Designing a minibinder against TusC

The target is the sulfurtransferase complex subunit TusC from Gammaproteobacteria.

Target sequence: MRKKILLVSRHAPYGSSLAREAIDAALAAAIYDQDLSILFMDDGIFQLLKNQNAQEIQQKDIGSVLSALTYYDIEKIYLHKESLAQRQIALNELIIEDLYELNNTEVASLLNQQDQILSF

Starting binder sequence: SERARRRRTRALAARILDIIGRSTSPETRQSLFQLLQIVLEGNRADEATMRDALDTLAANPDLADYARRFRRFWARQR

Co-folded model of the target and the binder:
């Protein structure tokens, strides 16, 4: 039976590529054997911004998270609504159009449904 | 193929271990260690891959606790 695994992106890409490298490794590892979802919240929503300046993120050799999500055909992509509001970011500033916006209650429910939660 | 699976498993494990070693976040290290176990168990990693993972963890003093946890994980696989 496939396990339900949720990846939680909570850290911005700025200053270090490690959060992004961890997400990329988790996507590569989990897609064939697991029921994989990803939630962007807190500063992780900055991973999704359009037209990011490479100097701001200091990551010149890592492609966008969109490239990885598209390559692995990840369908269960969630976004924390309150994190966007707190940072005054509109949905049209994000590189992904097909995602599910979740409020606090829906995030809690999502977390409770998972066999494993991996936060980066 | 079985050979391709082994190569992919070894490569993914090595990649995860490299990130663990470079990370200073305990939360990130813990999640990556969980991911490592998922990869190795789910792909039925061979003894050589398990040994390489343990040696890598044990060689880094900052990861000594993870090396001890890995020994227990490996014992359960046998």
């Amino acid at each position: 039976m496939r396990k339900k695994i949720l990846l939680v992106s909570r850290h911005a890409p700025y200053g270090s590529s490690l959060a992004r490298e961890a997400i990329d490794a988790a996507l590569a590892a989990a897609i064939y054997d697991q029921d994989l979802s990803i939630l962007f919240m807190d500063d992780g929503i900055f991973q999704l911004l359009k037209n990011q300046n490479a100097q701001e993120i200091q990551q010149k050799d890592i492609g966008s998270v969109l490239s990885a999500l598209t390559y692995y055909d990840i369908e269960k992509i969630y976004l924390h609504k309150e994190s966007l509001a707190q940072r005054q970011i509109a949905l049209n500033e994000l590189i992904i159009e097909d995602l599910y916006e979740l409020n606090n209650t829906e995030v809690a429910s999502l977390l409770n449904q998972q066999d494993q939660i991996l936060s980066f | 193929s079985e050979r391709a699976r082994r190569r992919r498993t070894r490569a993914l494990a090595a990649r995860i271990l490299d990130i663990i070693g470079r990370s200073t976040s305990p939360e990130t290290r813990q999640s990556l260690f969980q991911l490592l176990q998922i990869v190795l168990e789910g792909n039925r990693a061979d003894e050589a891959t398990m040994r390489d993972a343990l040696d890598t963890l044990a060689a880094n003093p900052d990861l000594a606790d993870y090396a001890r946890r890995f020994r227990r994980f490996w014992a359960r696989q046998r």

Every structure and binding outcome here is a computer prediction, and none has been measured in an experiment.

1. For the variant with alanine in place of the binder's Glu27, binding to the target probably deteriorates. Glu27, on the second helix, forms a salt bridge with target Arg10 and a hydrogen bond with target Ser119. Alanine can make neither and only grazes Ser119, which likely explains the loss. The starting sequence remains the working design.

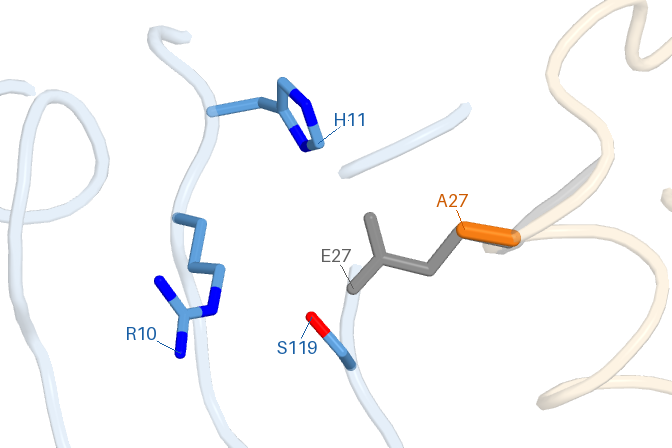
Alanine (orange) in place of Glu27 (gray), with target Arg10, His11 and Ser119 in blue. These views use one predicted model apiece and draw its polar contacts as dashes; some don't hold up in repeat predictions, and the text doesn't count them.

2. The variant with phenylalanine in place of Leu35 is predicted to bind far more weakly than the working design. This second-helix leucine nestles against target Ala25, Ala26 and Leu118. With phenylalanine, no reliable bound arrangement emerges, perhaps because the rigid ring is too bulky. Leucine stays.

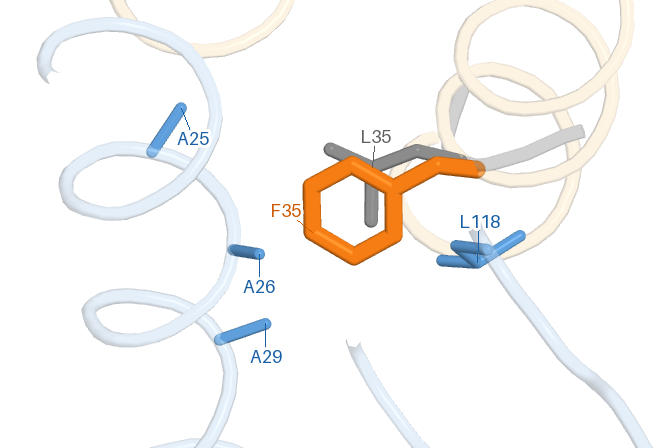
Phenylalanine in place of Leu35, with target Ala25, Ala26, Ala29 and Leu118.

3. The binder takes valine in place of Arg22, and a large impairment in predicted binding follows. From the first helix, arginine lies against target Leu18 and forms a salt bridge with target Glu21. Valine has neither that reach nor that charge, a plausible reason the variant cannot be placed confidently on the target.

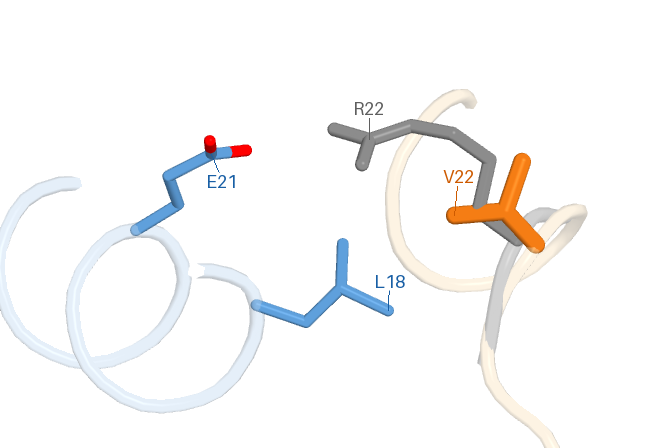
Valine in place of Arg22, with target Leu18 and Glu21.

4. With arginine in place of Ser31, binding probably deteriorates sharply. This second-helix serine sits against the target strand at Leu118, Ser119 and Phe120, hydrogen bonding to the backbone of Ser119. The variant yields no dependable complex, suggesting that so close an approach leaves no room for a long side chain.

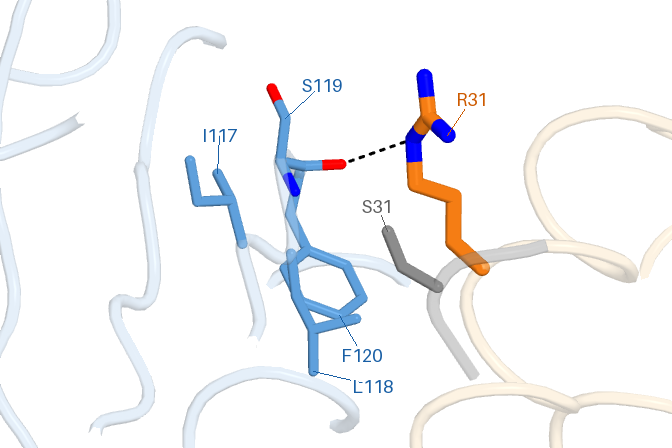
Arginine in place of Ser31, with target Ile117, Leu118, Ser119 and Phe120.

5. The variant with aspartate in place of Ser25 far outperforms the working design in predicted binding. The serine, in a loop, has no consistent partner on the target, and aspartate only brushes target His11. These contacts do not explain so large a gain. Asp25 joins the working design.

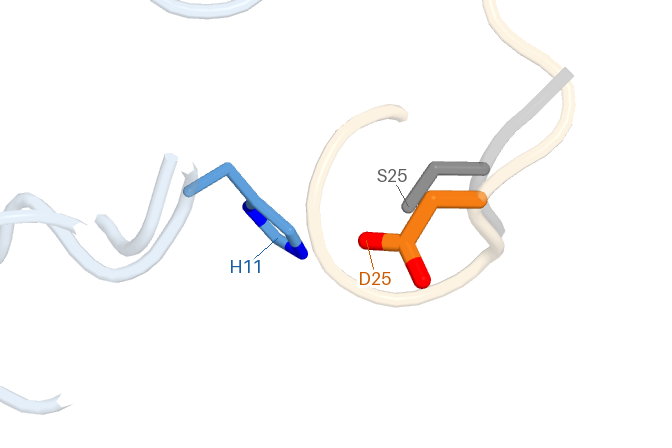
Aspartate in place of Ser25, with target His11.

6. The next mutation puts histidine in place of Leu12, and modelled binding is enhanced. Both residues rest against target Ala28 and Ala29 from the first helix, and the binder's Ile38 now regains contact with target Ile5. The flat ring may sit well over the small alanines and subtly adjust how the binder lies. His12 is carried forward alongside Asp25.

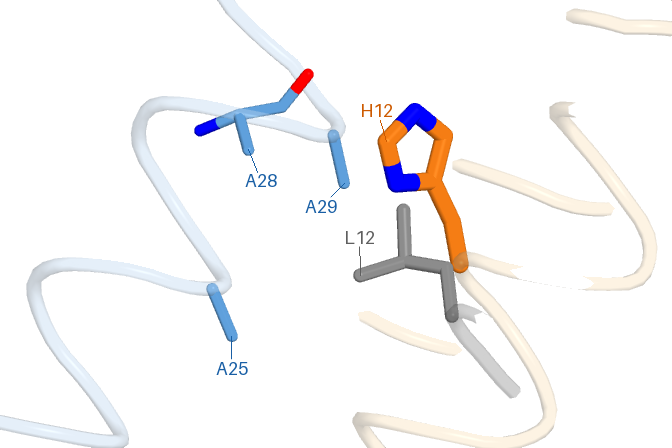
Histidine in place of Leu12, with target Ala25, Ala28 and Ala29.

7. For the variant with tryptophan in place of Gln34, binding probably stays about the same. The glutamine, on the second helix, touches target Leu118, while tryptophan also reaches target Gln116. There seems to be room for a large ring, but the added contact brings no clear benefit, so glutamine stays.

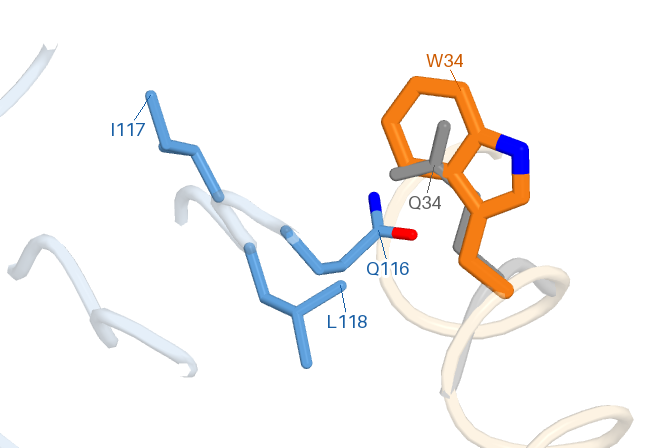
Tryptophan in place of Gln34, with target Gln116, Ile117 and Leu118.

8. The variant with leucine in place of Ile38 roughly parallels the working design in computed binding. This second-helix isoleucine meets target Ile5 and Gln116. Leucine keeps only Ile5, and the binder's Val39 loses touch with target Ala29. Preserving the hydrophobic contact with Ile5 may be enough. The mutation is not kept.

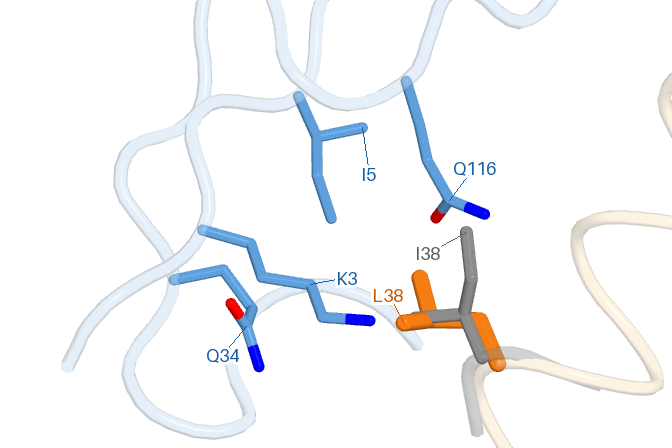
Leucine in place of Ile38, with target Lys3, Ile5, Gln34 and Gln116.

9. The binder receives leucine in place of Ile19, with little net effect on predicted binding. Either side chain leans on target Glu21 from the first helix. The binder's Asp18 no longer sits near the like charge of Glu21, but its Val39 leaves target Ala29. These changes may offset each other, or both may be minor. Isoleucine stays.

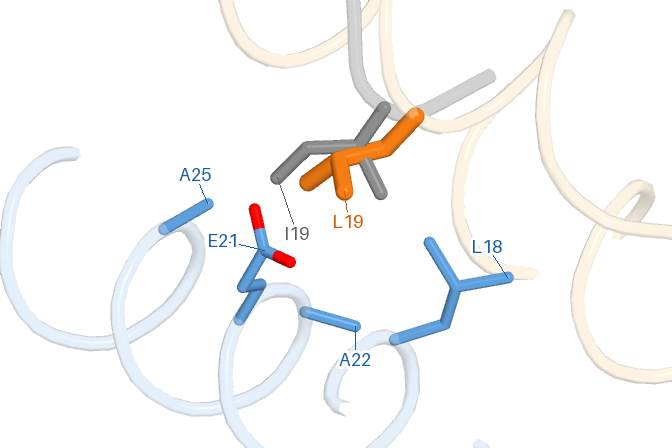
Leucine in place of Ile19, with target Leu18, Glu21, Ala22 and Ala25.

10. With phenylalanine in place of Leu35, now alongside His12 and Asp25, binding again probably deteriorates greatly. The ring keeps leucine's contacts with target Ala26 and Leu118 and adds Ala29 and Ala30, while the binder's Arg15 gains a salt bridge to target Asp24. However, its Ser31 no longer presses against target Ser119, nor its Val39 against target Ala29. The ring may act as a wedge, touching more of the target while unseating its neighbours.

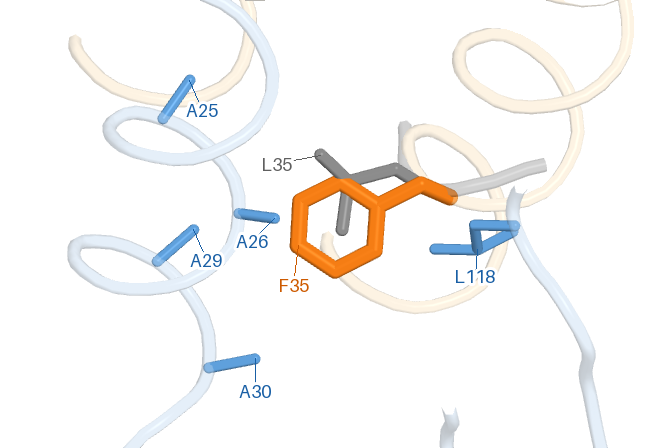
Phenylalanine in place of Leu35, with target Ala25, Ala26, Ala29, Ala30 and Leu118.

11. The variant with histidine in place of Arg22 is expected to bind less well than the working design. Histidine preserves the contact with target Leu18 but loses the salt bridge to target Glu21. Together with the valine result, this suggests that the position needs a long, positively charged side chain.

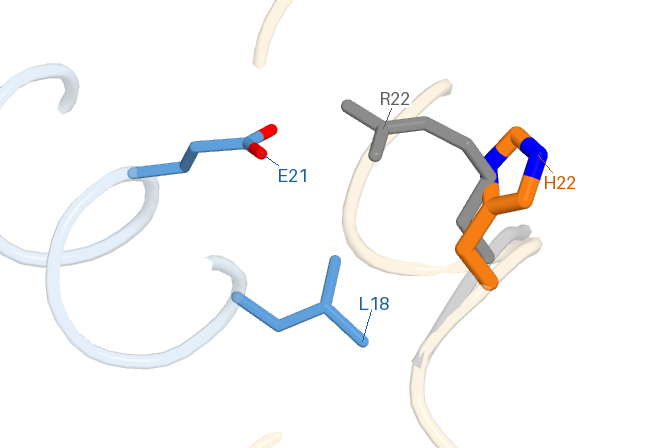
Histidine in place of Arg22, with target Leu18 and Glu21.

12. The binder takes methionine in place of His12, and predicted binding is severely impaired. Histidine spans target Ala28 and Ala29, whereas methionine reaches only Ala28. The binder's Arg15, Ser31 and Val39 also lose close contact with target Asp24, Ser119 and Ala29, respectively. The flexible chain may seat the binder poorly, with effects across both helices.

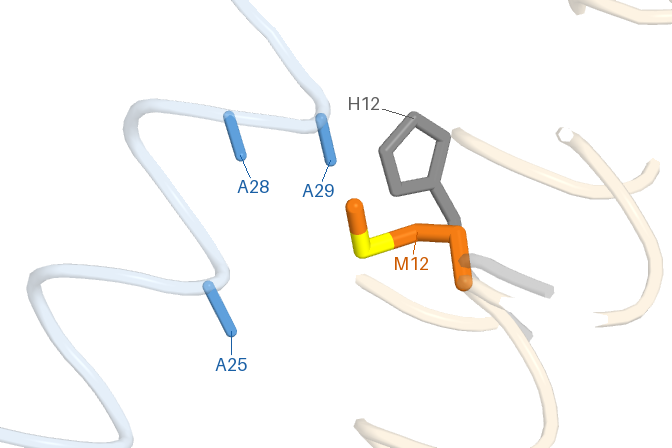
Methionine in place of His12, with target Ala25, Ala28 and Ala29.

13. For the variant with asparagine in place of Thr28, binding probably becomes much weaker. This second-helix threonine only skims target His11, Ser119 and Phe120. Asparagine hydrogen bonds to target Glu21 and lies against Phe120, and the binder shifts. Its Arg15 and Ile16 move onto target Ala28 and its Ile19 onto target Asp24, while His12 leaves target Ala29 and Arg15 leaves target Asp24 and Ala25. The new hydrogen bond seems to come at the cost of the overall fit.

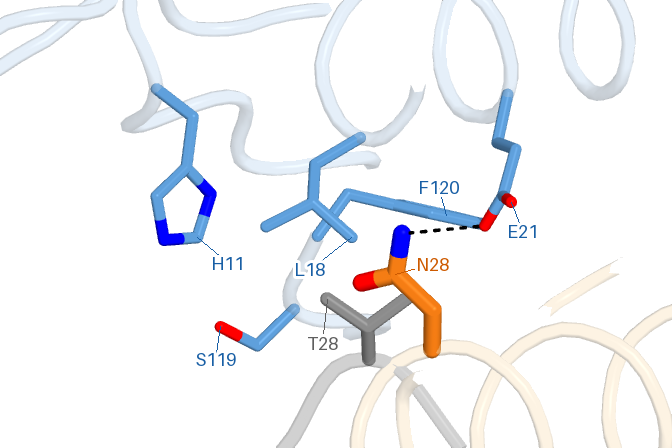
Asparagine in place of Thr28, with target His11, Leu18, Glu21, Ser119 and Phe120.

14. The variant with arginine in place of Leu32 falls far short of the working design in modelled binding. From the second helix, leucine fits against target Ala22 and Phe120. Arginine leaves the binder's placement unresolved, likely because burying a long, charged side chain against this nonpolar patch is costly.

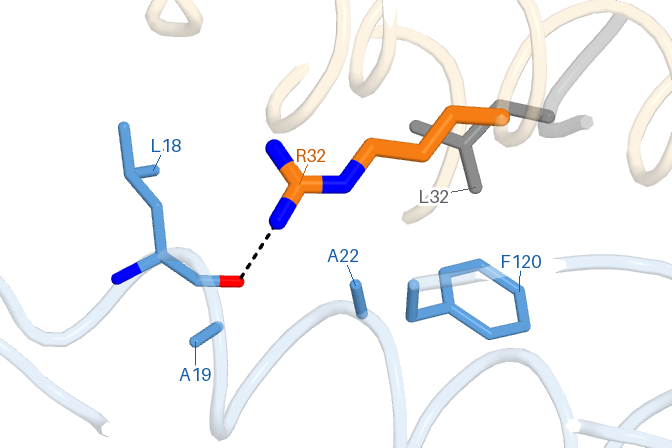
Arginine in place of Leu32, with target Leu18, Ala19, Ala22 and Phe120.

15. Putting methionine in place of Ile38 has no clear effect on predicted binding. Methionine retains the contacts with target Ile5 and Gln116, although the binder's Val39 parts from target Ala29. As with leucine, the exact shape of the hydrophobic side chain appears to matter little. Isoleucine is retained.

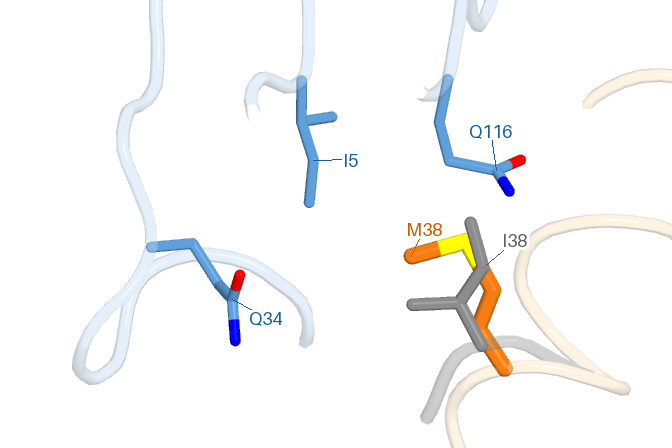
Methionine in place of Ile38, with target Ile5, Gln34 and Gln116.

16. With histidine in place of the binder's Gln34, binding probably persists much as before. Histidine keeps the contact with target Leu118 and also touches and hydrogen bonds to target Gln116. That bond may merely replace bonds to water, leaving little net gain. The working design keeps glutamine.

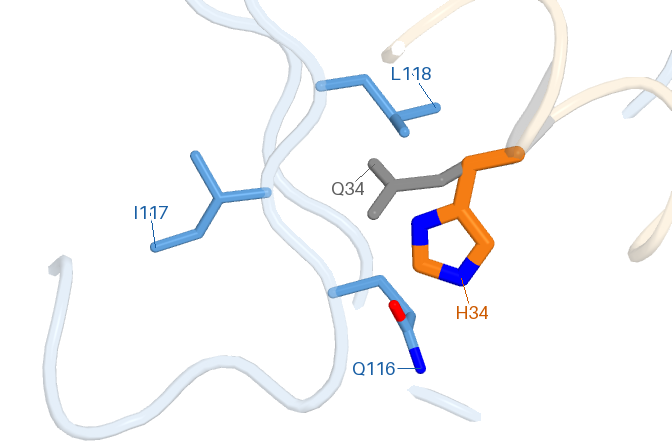
Histidine in place of Gln34, with target Gln116, Ile117 and Leu118.

17. The variant with valine in place of His12 underperforms the working design in predicted binding. Valine touches target Ala29 but misses Ala28. New contacts from the binder's Leu35 to target Ala29 and its Asn43 to target Tyr32 do not compensate. Covering both alanines seems to matter, though this alone cannot explain histidine's advantage over leucine, which also covers both.

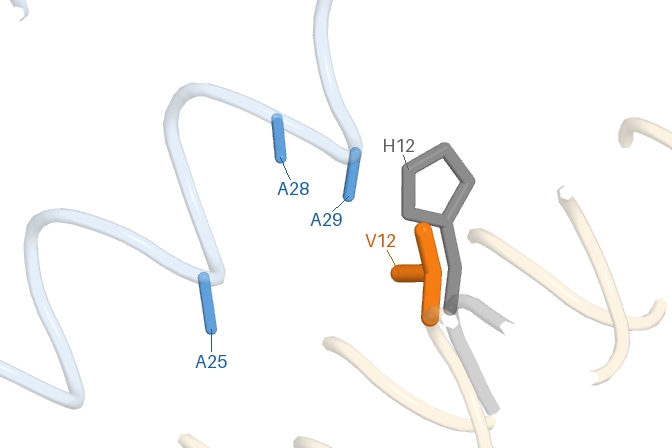
Valine in place of His12, with target Ala25, Ala28 and Ala29.

18. The binder receives leucine in place of Asp25, and computed binding is essentially unchanged. Leucine makes fuller contact with target His11. Meanwhile, the binder's Arg15 gains a salt bridge with target Asp24, and its Val39 loses target Ala29. Since an uncharged residue does about as well, negative charge seems unnecessary here. Aspartate stays.

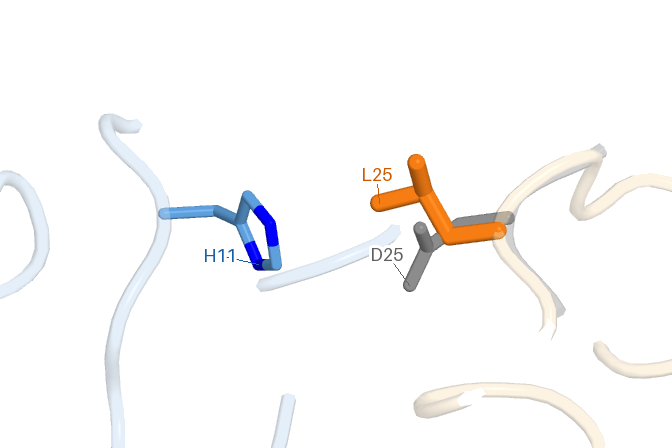
Leucine in place of Asp25, with target His11.

19. For the variant with isoleucine in place of Val39, binding probably holds about steady. Both residues meet target Ala29 from the second helix. The extra carbon appears tolerable, even though the binder's Ser31 sits less snugly against target Ser119. Valine is retained.

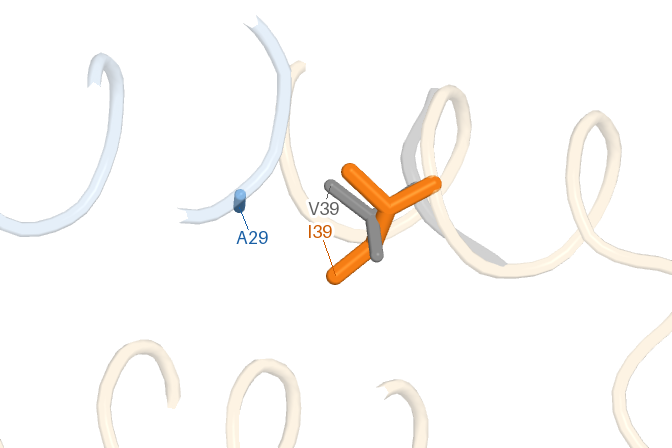
Isoleucine in place of Val39, with target Ala29.

The best design overall carries histidine in place of Leu12 and aspartate in place of Ser25. It is predicted to bind far better than the starting design, and its interface is modelled with confidence.

Final binder sequence: SERARRRRTRAHAARILDIIGRSTDPETRQSLFQLLQIVLEGNRADEATMRDALDTLAANPDLADYARRFRRFWARQR

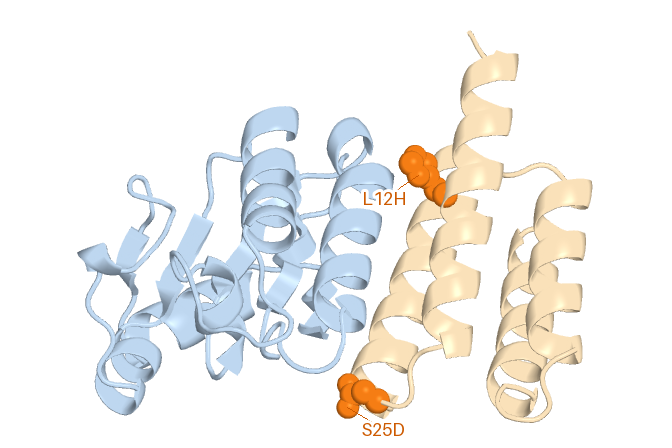
The final complex, with the target in pale blue, the binder in pale orange, and the changed side chains, His12 and Asp25, as orange spheres.

Against TusC, the predictions favor a closely fitted hydrophobic centre: binder Leu32 against target Ala22 and Phe120, and binder Leu35 against target Ala26 and Leu118. Beside it, the binder's small Ser31 hydrogen bonds to the backbone of the target strand. They also favor two salt bridges, from binder Arg22 to target Glu21 and from binder Glu27 to target Arg10.

At binder position 12, histidine lying across target Ala28 and Ala29 fares best of the residues tried. At loop position 25, aspartate is strongly preferred to serine and leucine does about as well as aspartate, for reasons the contacts leave open. Positions 19, 38 and 39 accept similar hydrophobic residues, and position 34 accepts aromatic rings, all without clear gain.

The predictions argue against arginine at binder positions 31 or 32, phenylalanine at 35, asparagine at 28, methionine or valine at 12, and the removal of either salt bridge. Extra contacts do not by themselves improve predicted binding, and they can be a poor trade when the rest of the interface moves to make room.